Researcher: The target is a DUF4286 domain-containing protein from Bacteroidota: MYIYNVTINIENSVHDQWLEWMKSEHIPAMLDTGKFSKALMTKVQVEEEMGGVTYSIQYRTDSKETLQRYYEENADELRAQSRVFEGKFVAFRTELEIVCEQ

The starting nanobody, numbered sequentially along its chain, is: EVQLLESGGGEVQPGGSLRLSCAASGFTFSNHFMSWYRQAPGKQREWVSTISNKGLTGYAESVKGRFTISRDNAKNTLYLQMSSLRAEDTAVYYCATTLKVRIGGEPVYVKYWGQGTLVTVKP

Here is the predicted structure of the unmutated complex.
Amino acid sequence: MYIYNVTINIENSVHDQWLEWMKSEHIPAMLDTGKFSKALMTKVQVEEEMGGVTYSIQYRTDSKETLQRYYEENADELRAQSRVFEGKFVAFRTELEIVCEQ
Amino acid sequence: EVQLLESGGGEVQPGGSLRLSCAASGFTFSNHFMSWYRQAPGKQREWVSTISNKGLTGYAESVKGRFTISRDNAKNTLYLQMSSLRAEDTAVYYCATTLKVRIGGEPVYVKYWGQGTLVTVKP
Repeated sequence: MYIYNVTINIENSVHDQWLEWMKSEHIPAMLDTGKFSKALMTKVQVEEEMGGVTYSIQYRTDSKETLQRYYEENADELRAQSRVFEGKFVAFRTELEIVCEQ
Repeated sequence: EVQLLESGGGEVQPGGSLRLSCAASGFTFSNHFMSWYRQAPGKQREWVSTISNKGLTGYAESVKGRFTISRDNAKNTLYLQMSSLRAEDTAVYYCATTLKVRIGGEPVYVKYWGQGTLVTVKP
């Protein structure tokens, strides 16, 4: 069981529009690929923000093979749609293997 | 109930211009992001442009600088001004939006599409 984690810092100037778009458009579109069973979106808590707000979006997938198919079949299209916010965010992506849940 | 009706497609020479329109009804247009997609023969449908409910815009790299998305909330109409058209812009163009609806009492997001309008750029 794997997690596709996307960490995004979004500029304050578009934060509310971006957050609504994430909830109403982008996360549903990611789930509609059929390659992720769940999405968890969390706001990163910091004492001082050095510009923007940081979120983590964790997409659960059943295997690394399914995640590879997402990259091959869907990722380019879904990443392109974020260009409505081009220049207003920084994102990086990590693949996580679930070791334990209690 | 929800309707998206595209118009303005046609034949055009390379370097020419067209303006596409999408008339929307059955939802509160001013509250929603609106998008254009296109599908060339034998290809997957691809994203072209999006405009937010507050006018923020984004474009696919292949159309940036040549296409302009706009909206008129008073007329419930989405527009795509296309200029400097190229043969690779030949496609059926679709208007799209996503609405939150209830199916069996559960809130879900459903994407709605228009019927499409054909743009042909002659070789």

Modeller: All structures and binding effects here are predictions, not measurements, and may be mistaken.

Researcher: The first mutant is N31D/K54F/K111R. Of these binder residues, only Lys54 in CDR2 has a steady contact, with target Gln17. What happens?

Modeller: It is a large predicted loss, so the starting sequence remains the working design. No reliable binding pose emerges to show which mutation is responsible.

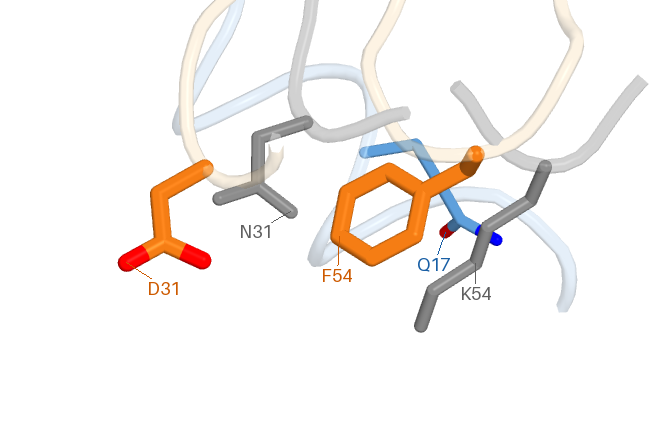
K54F and N31D with target Gln17, showing old side chains in gray, new ones in orange and target residues in blue. Each close-up shows one of several predicted models, with close polar atoms joined by dashes; the description keeps to bonds found in a majority of the models.

Researcher: What about L99V in CDR3, where Leu99 has no lasting contact with the target?

Modeller: It ranks better and becomes the working design. Val99 makes no steady contact either, so the contacts leave this gain unexplained.

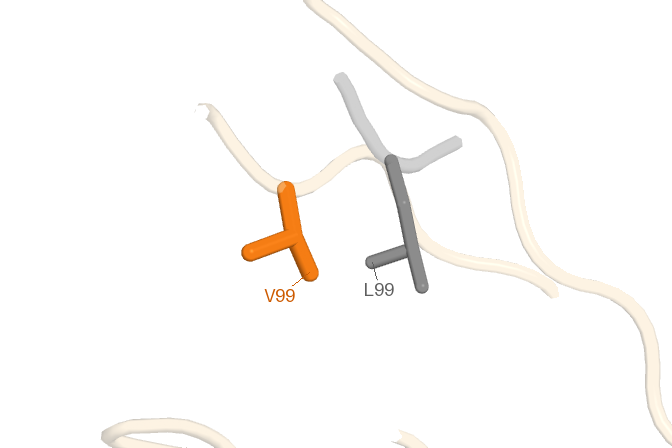
L99V, with no target residue near enough to draw.

Researcher: Next is K54Y/T57A/T98R. Lys54 rests on target Gln17, Thr57 grazes target Arg83 and Val84, and Thr98 touches target Ser24 and hydrogen-bonds to Glu25.

Modeller: This is a predicted gain, and all three mutations carry forward. Arg98 keeps a backbone hydrogen bond to target Glu25, lies along Glu25, Pro28 and Ala29, and forms salt bridges with Glu25 and Asp32. Tyr54 and Ala57 keep their predecessors' contacts. Binder Phe33 trades target Gln17 for Glu25, and binder Tyr109 picks up Pro28. A long, positive side chain plausibly suits this acidic helix, though this mutant does not isolate it.

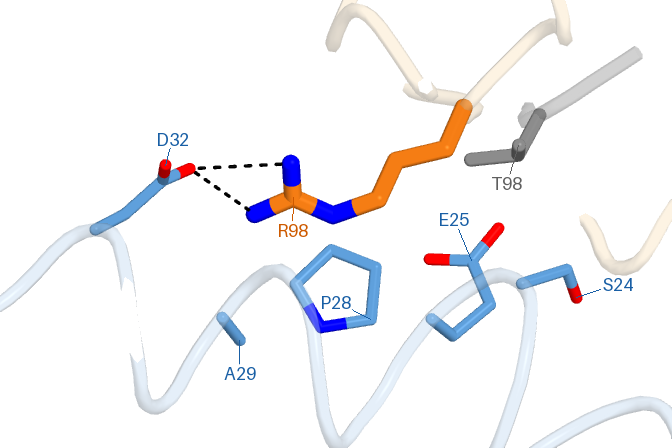
T98R with target Ser24, Glu25, Pro28, Ala29 and Asp32.

Researcher: And H32N/Y59S/K111R? Tyr59 just brushes target Arg83, while His32 and Lys111 have no steady partners.

Modeller: It scores above the working design and replaces it. Arg111 forms a salt bridge with target Glu25, while binder Arg98 gives up its own bridge to that residue. Asn32 has no steady contact, and Ser59 still brushes Arg83. Giving each of the two target acids its own arginine may help, but the credit belongs to the set.

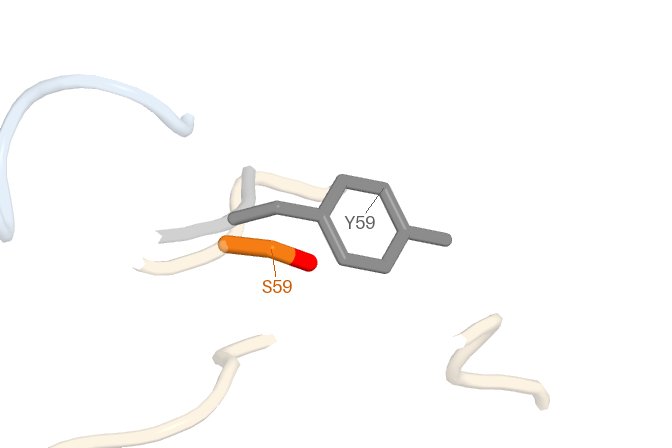
Y59S, with no target residue close enough to show.

Researcher: A57T restores threonine where Ala57 lightly touches target Arg83 and Val84. Does that matter?

Modeller: It ranks worse, so alanine stays. Thr57 makes the same faint contacts, but binder Phe33 loses target Glu20 and binder Leu56 loses target Val84. The branched side chain may shift CDR2 enough to loosen packing nearby.

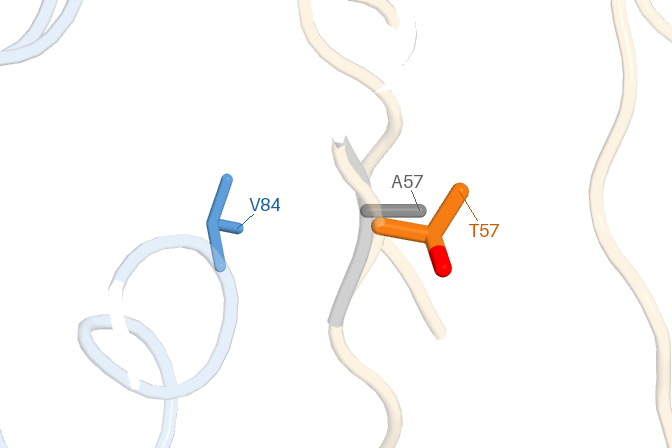
A57T beside target Val84.

Researcher: How does N32H/Y54K/K100L fare? Tyr54 lies against target Gln17, and neither Asn32 nor Lys100 makes steady contact.

Modeller: It falls far below the working design, with no dependable pose. His32 and Lys54 are both compatible with a pose in the starting sequence, which casts suspicion on K100L without proving it responsible.

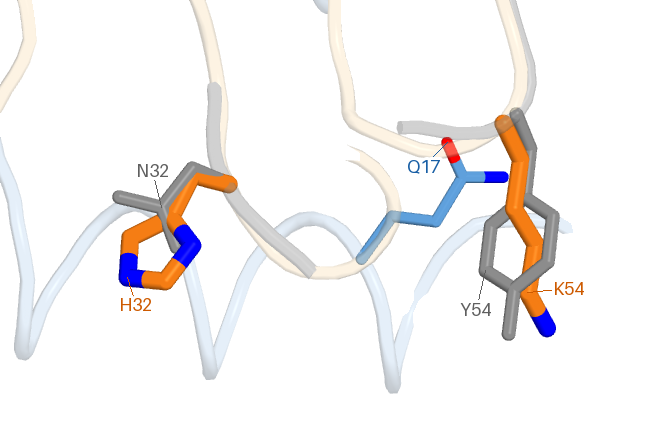
Y54K and N32H, overlaid on the earlier design's pose, with target Gln17.

Researcher: In CDR3, Tyr109 covers target Lys23, Ser24 and Pro28. What does Y109H do?

Modeller: The ranking is essentially unchanged, and tyrosine is retained. His109 still meets Ser24 and Pro28 but lets go of Lys23, suggesting that a smaller ring suffices and the Lys23 contact adds little.

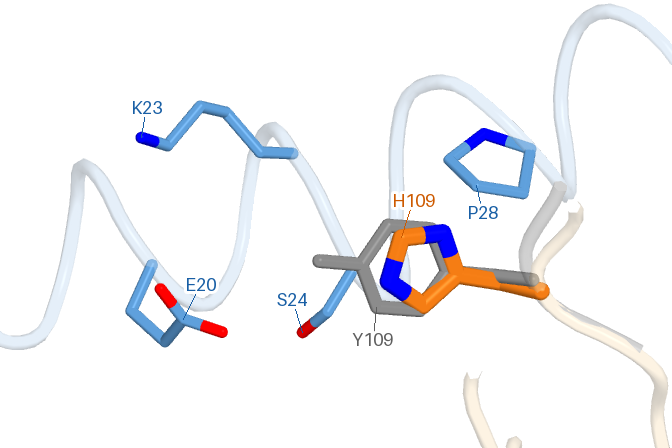
Y109H with target Glu20, Lys23, Ser24 and Pro28.

Researcher: L56V shortens a CDR2 side chain that sits against target Val84 and Phe85. What follows?

Modeller: The mutant is expected to be a much weaker binder. Val56 touches target Gln17 and Phe85 but misses Val84. Elsewhere in the binder, Phe33 loses target Phe85, Trp47 loses its packing against target Glu77, and Arg98 loses its backbone hydrogen bond to target Glu25. Leucine's reach into this hydrophobic patch probably helps seat the whole interface.

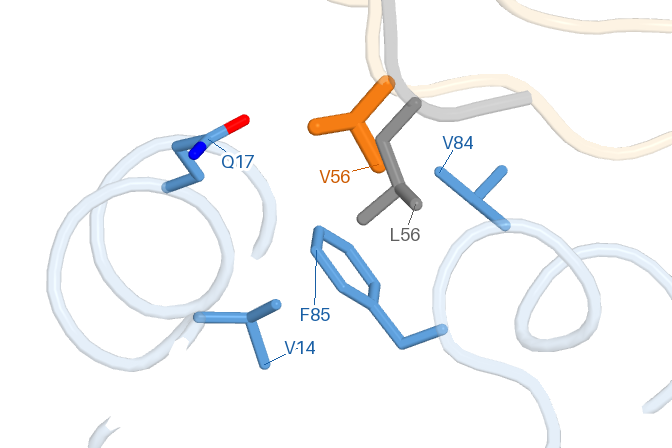
L56V with target Val14, Gln17, Val84 and Phe85.

Researcher: Consider F33R/Y54S/Y109L. Phe33 in CDR1 nestles among target Glu20, Trp21, Glu25 and Phe85. Tyr54 meets target Gln17, and Tyr109 meets Lys23, Ser24 and Pro28.

Modeller: It ranks far worse and has no convincing pose. Three rings disappear together. Placing a charge against the target's aromatic Trp21 and Phe85 may be especially costly, but that effect cannot be separated out.

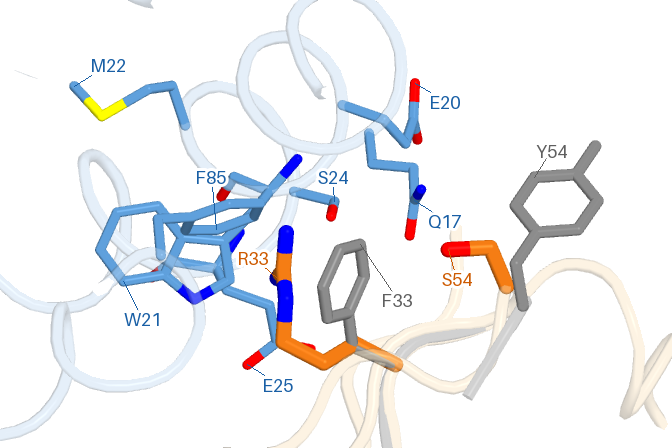
F33R and Y54S, overlaid on the earlier design's pose, with target residues including Gln17, Trp21 and Phe85.

Researcher: What of A57T/S59Y/R98Y? Ala57 skims target Arg83 and Val84, and Ser59 skims Arg83. Arg98 contacts target Glu25, Pro28 and Ala29 and pairs with Asp32.

Modeller: The predicted loss is large. Tyr98 keeps that packing and hydrogen-bonds to target Asp32 and the Ala29 backbone, but lacks the salt bridge and the backbone bond to Glu25. Tyr59 adds a backbone hydrogen bond to target Arg83. Binder Leu56 trades Val84 for Gln17, and binder Phe33 loses Glu20. The new bonds apparently cannot offset these losses, although A57T is already unfavorable alone.

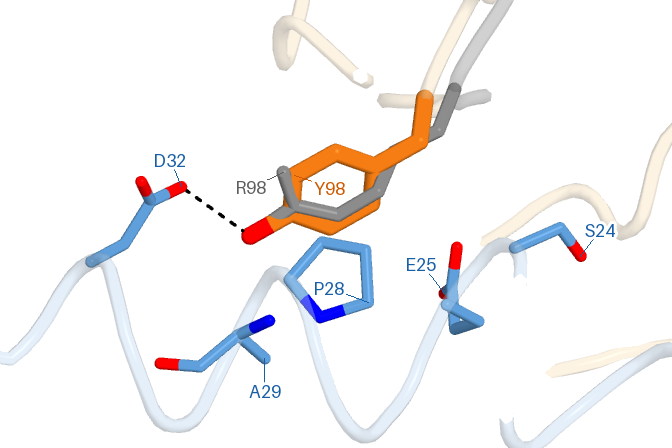
R98Y with target Ser24, Glu25, Pro28, Ala29 and Asp32.

Researcher: T97R/Y109E/R111D lies wholly in CDR3. Thr97 grazes target Glu25, Arg111 pairs with it, and Tyr109 rests on target Lys23, Ser24 and Pro28.

Modeller: That mutant scores far below the working design. Its pose is uncertain, but two new acids near the target's Glu25 could well be repelled, and aspartate cannot replace the salt bridge from Arg111.

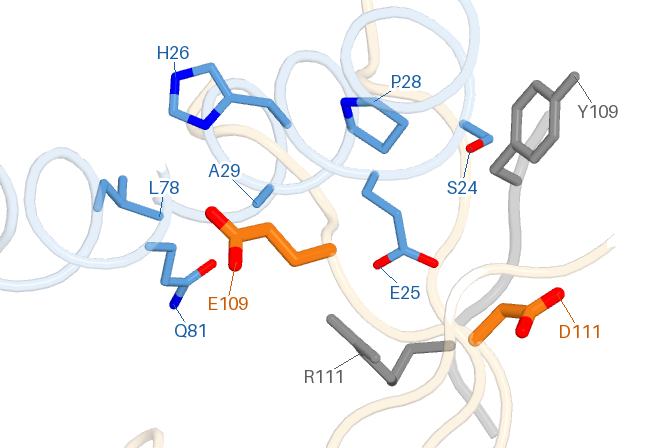
Y109E and R111D, overlaid on the earlier design's pose, with target residues including Ser24, Glu25 and Pro28.

Researcher: Y54K/S59Y/R98T restores three starting residues. Currently Tyr54 touches target Gln17, Ser59 brushes target Arg83, and Arg98 spans the target helix from Glu25 to Asp32. How does it compare?

Modeller: It ranks much worse. Lys54 still touches Gln17, and Tyr59 gains a backbone hydrogen bond to Arg83. Thr98 reaches only target Ser24 and Glu25, while binder Phe33 loses Glu20 and binder Thr50 loses Val84. Giving up arginine's reach and charge is a likely contributor.

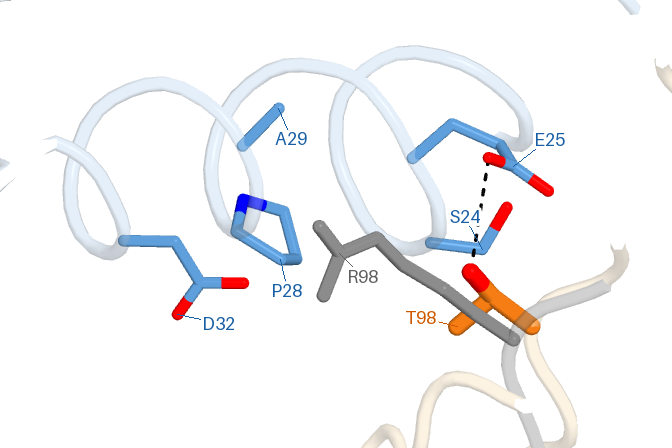
R98T with target Ser24, Glu25, Pro28, Ala29 and Asp32.

Researcher: What about Y54Q alone, replacing the ring that lies on target Gln17?

Modeller: It scores about level, so Tyr54 stays. Gln54 lies against Gln17 too, which suggests this contact does not need an aromatic ring.

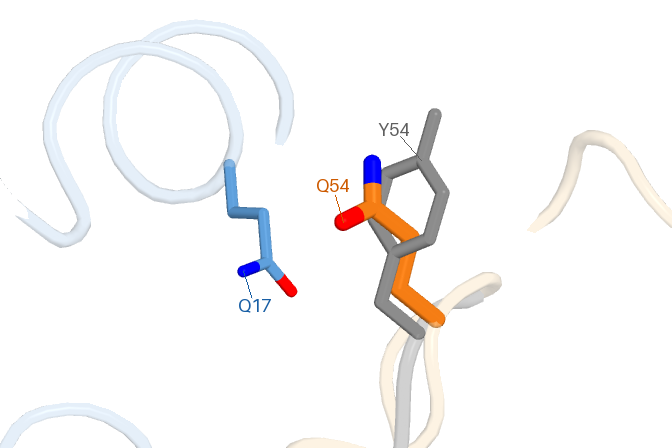
Y54Q beside target Gln17.

Researcher: And R98W alone, where arginine runs along target Glu25, Pro28 and Ala29 to bridge with Asp32?

Modeller: Much weaker binding is predicted, and no trustworthy pose appears. Tryptophan is large but rigid and uncharged, so size alone seems insufficient here. Arginine's flexibility and positive tip probably matter.

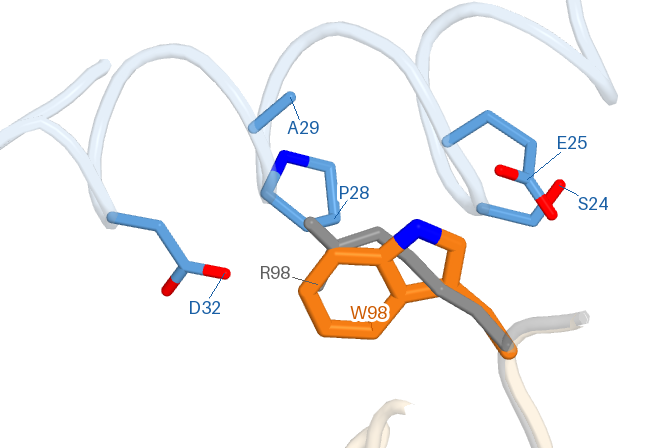
R98W, overlaid on the earlier design's pose, with target residues including Glu25, Pro28 and Asp32.

Researcher: In F33L/Y54I/T97S, Phe33 starts against target Glu20, Trp21, Glu25 and Phe85, Tyr54 against target Gln17, and Thr97 at the edge of Glu25. What is the result?

Modeller: A large predicted loss, without a reliable pose. Leucine is hydrophobic but may fit the target's aromatic residues less well than a flat ring does. The two accompanying mutations leave that uncertain.

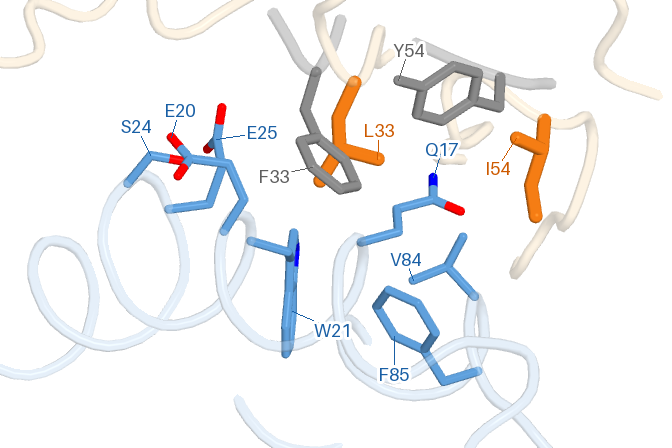
F33L and Y54I with target residues including Gln17, Trp21 and Phe85.

Researcher: Take A57T/R98V/Y109R. Ala57 skims target Arg83 and Val84, Arg98 stretches from target Glu25 to Asp32, and Tyr109 covers target Lys23, Ser24 and Pro28.

Modeller: It ranks far below the working design, and its placement is unresolved. Valine cannot form the Asp32 salt bridge, which may compound the cost of A57T. The share due to Y109R is unknown.

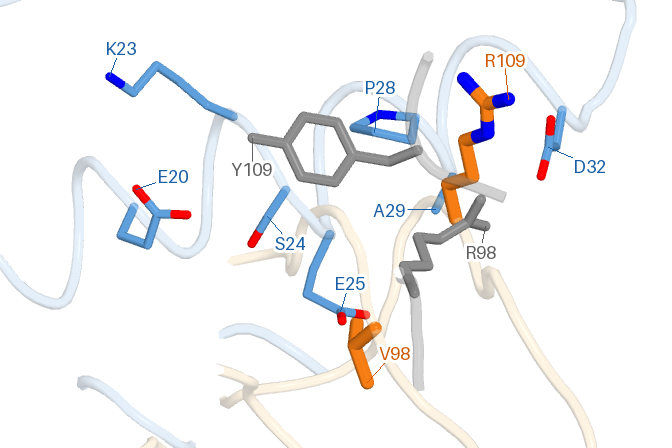
R98V and Y109R, overlaid on the earlier design's pose, with target residues including Lys23, Glu25 and Asp32.

Researcher: G58I adds a side chain where Gly58 in CDR2 only just reaches target Arg83 and Val84. How does it score?

Modeller: Far below the working design. Ile58 does press against both residues, and binder Arg98 regains a salt bridge with target Glu25. However, binder Phe33 loses target Glu20 and Phe85, and binder Thr50 loses Val84. The added bulk seems to act as a wedge, gaining local contact at the expense of packing nearby.

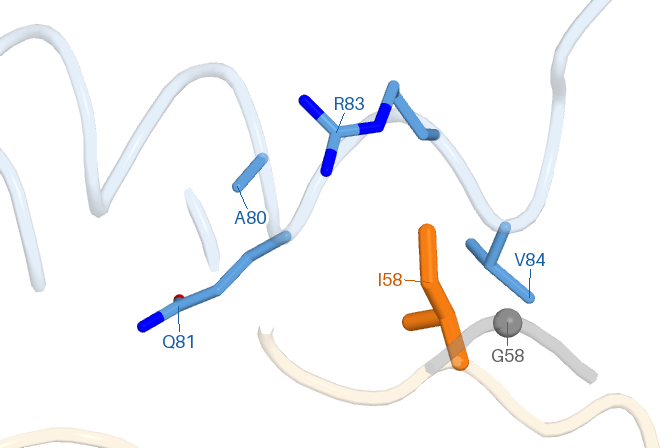
G58I with target Ala80, Gln81, Arg83 and Val84.

Researcher: How about F33K/S59D/T97H? Phe33 sits among target Glu20, Trp21, Glu25 and Phe85, while Ser59 and Thr97 brush target Arg83 and Glu25, respectively.

Modeller: It is expected to be a far weaker binder, and no clear pose results. Despite the nearby target acids, lysine may be a poor substitute for a ring against Trp21 and Phe85, though the other mutations could contribute.

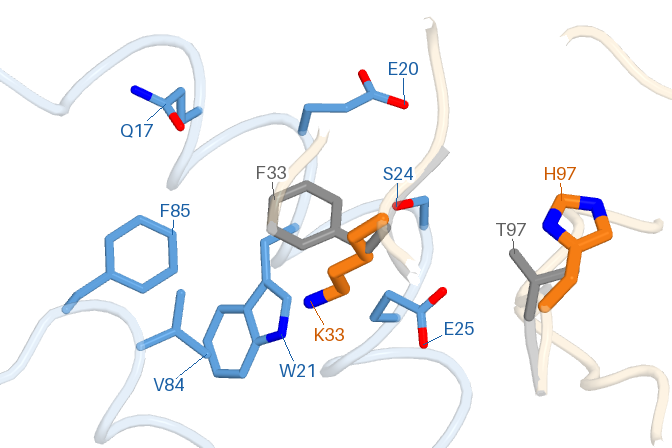
F33K and T97H, overlaid on the earlier design's pose, with target residues including Trp21, Glu25 and Phe85.

Researcher: And A57S/G58K/Y109S? Ala57 and Gly58 both graze target Arg83 and Val84, and Tyr109 lies over target Lys23, Ser24 and Pro28.

Modeller: This is a large predicted loss, with no dependable pose to explain it. Lys58 might crowd the interface and repel Arg83, while Ser109 offers little surface for packing.

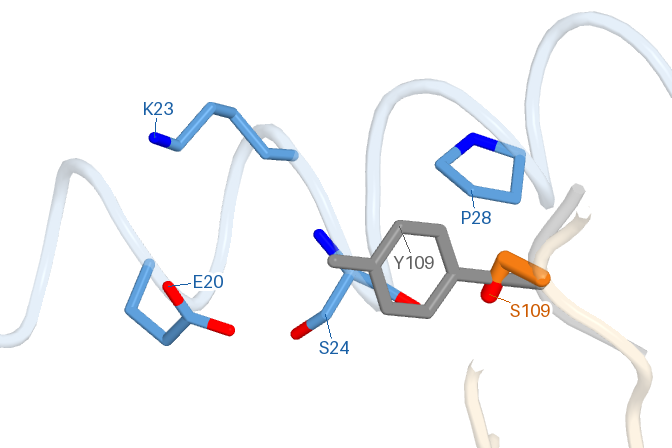
Y109S, overlaid on the earlier design's pose, with target Glu20, Lys23, Ser24 and Pro28.

Researcher: Which design comes out best overall?

Modeller: The working design carrying H32N/K54Y/T57A/Y59S/T98R/L99V/K111R ranks far better than the start, with moderate confidence in its predicted interface. Its sequence is: EVQLLESGGGEVQPGGSLRLSCAASGFTFSNNFMSWYRQAPGKQREWVSTISNYGLAGSAESVKGRFTISRDNAKNTLYLQMSSLRAEDTAVYYCATRVKVRIGGEPVYVRYWGQGTLVTVKP

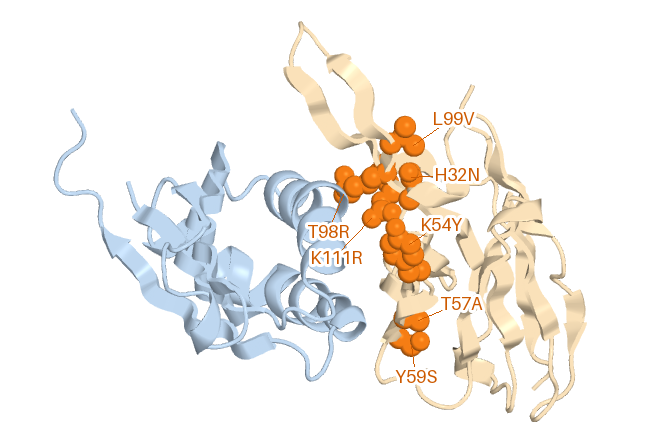
The final complex, with the target in pale blue, the binder in pale orange and side chains that differ from the start as orange spheres.

Researcher: What does this target want from a binder?

Modeller: The predictions favor positive charge facing the target's acidic helix. Binder Arg98 lies along Glu25, Pro28 and Ala29 and pairs with Asp32, while binder Arg111 pairs with Glu25. Every mutant that replaces Arg98 ranks far worse, though only tryptophan is tested alone.

They also favor hydrophobic packing on target Trp21, Val84 and Phe85, supplied by the binder's Leu56 and Phe33, although the case for that ring rests on combined mutations. Binder Trp47, Thr50, Ser52 and Glu61 add contacts whose importance is untested. Small residues are preferred at binder positions 57 and 58. There is more latitude at 54, where glutamine matches tyrosine, and at 109, where histidine does.

The predictions argue against shortening Leu56, adding bulk at Ala57 or Gly58 and, less certainly, putting charge at position 33 or acids at 109 and 111. They favor preserving the existing packing and the Asp32 salt bridge over adding new contacts that disturb them.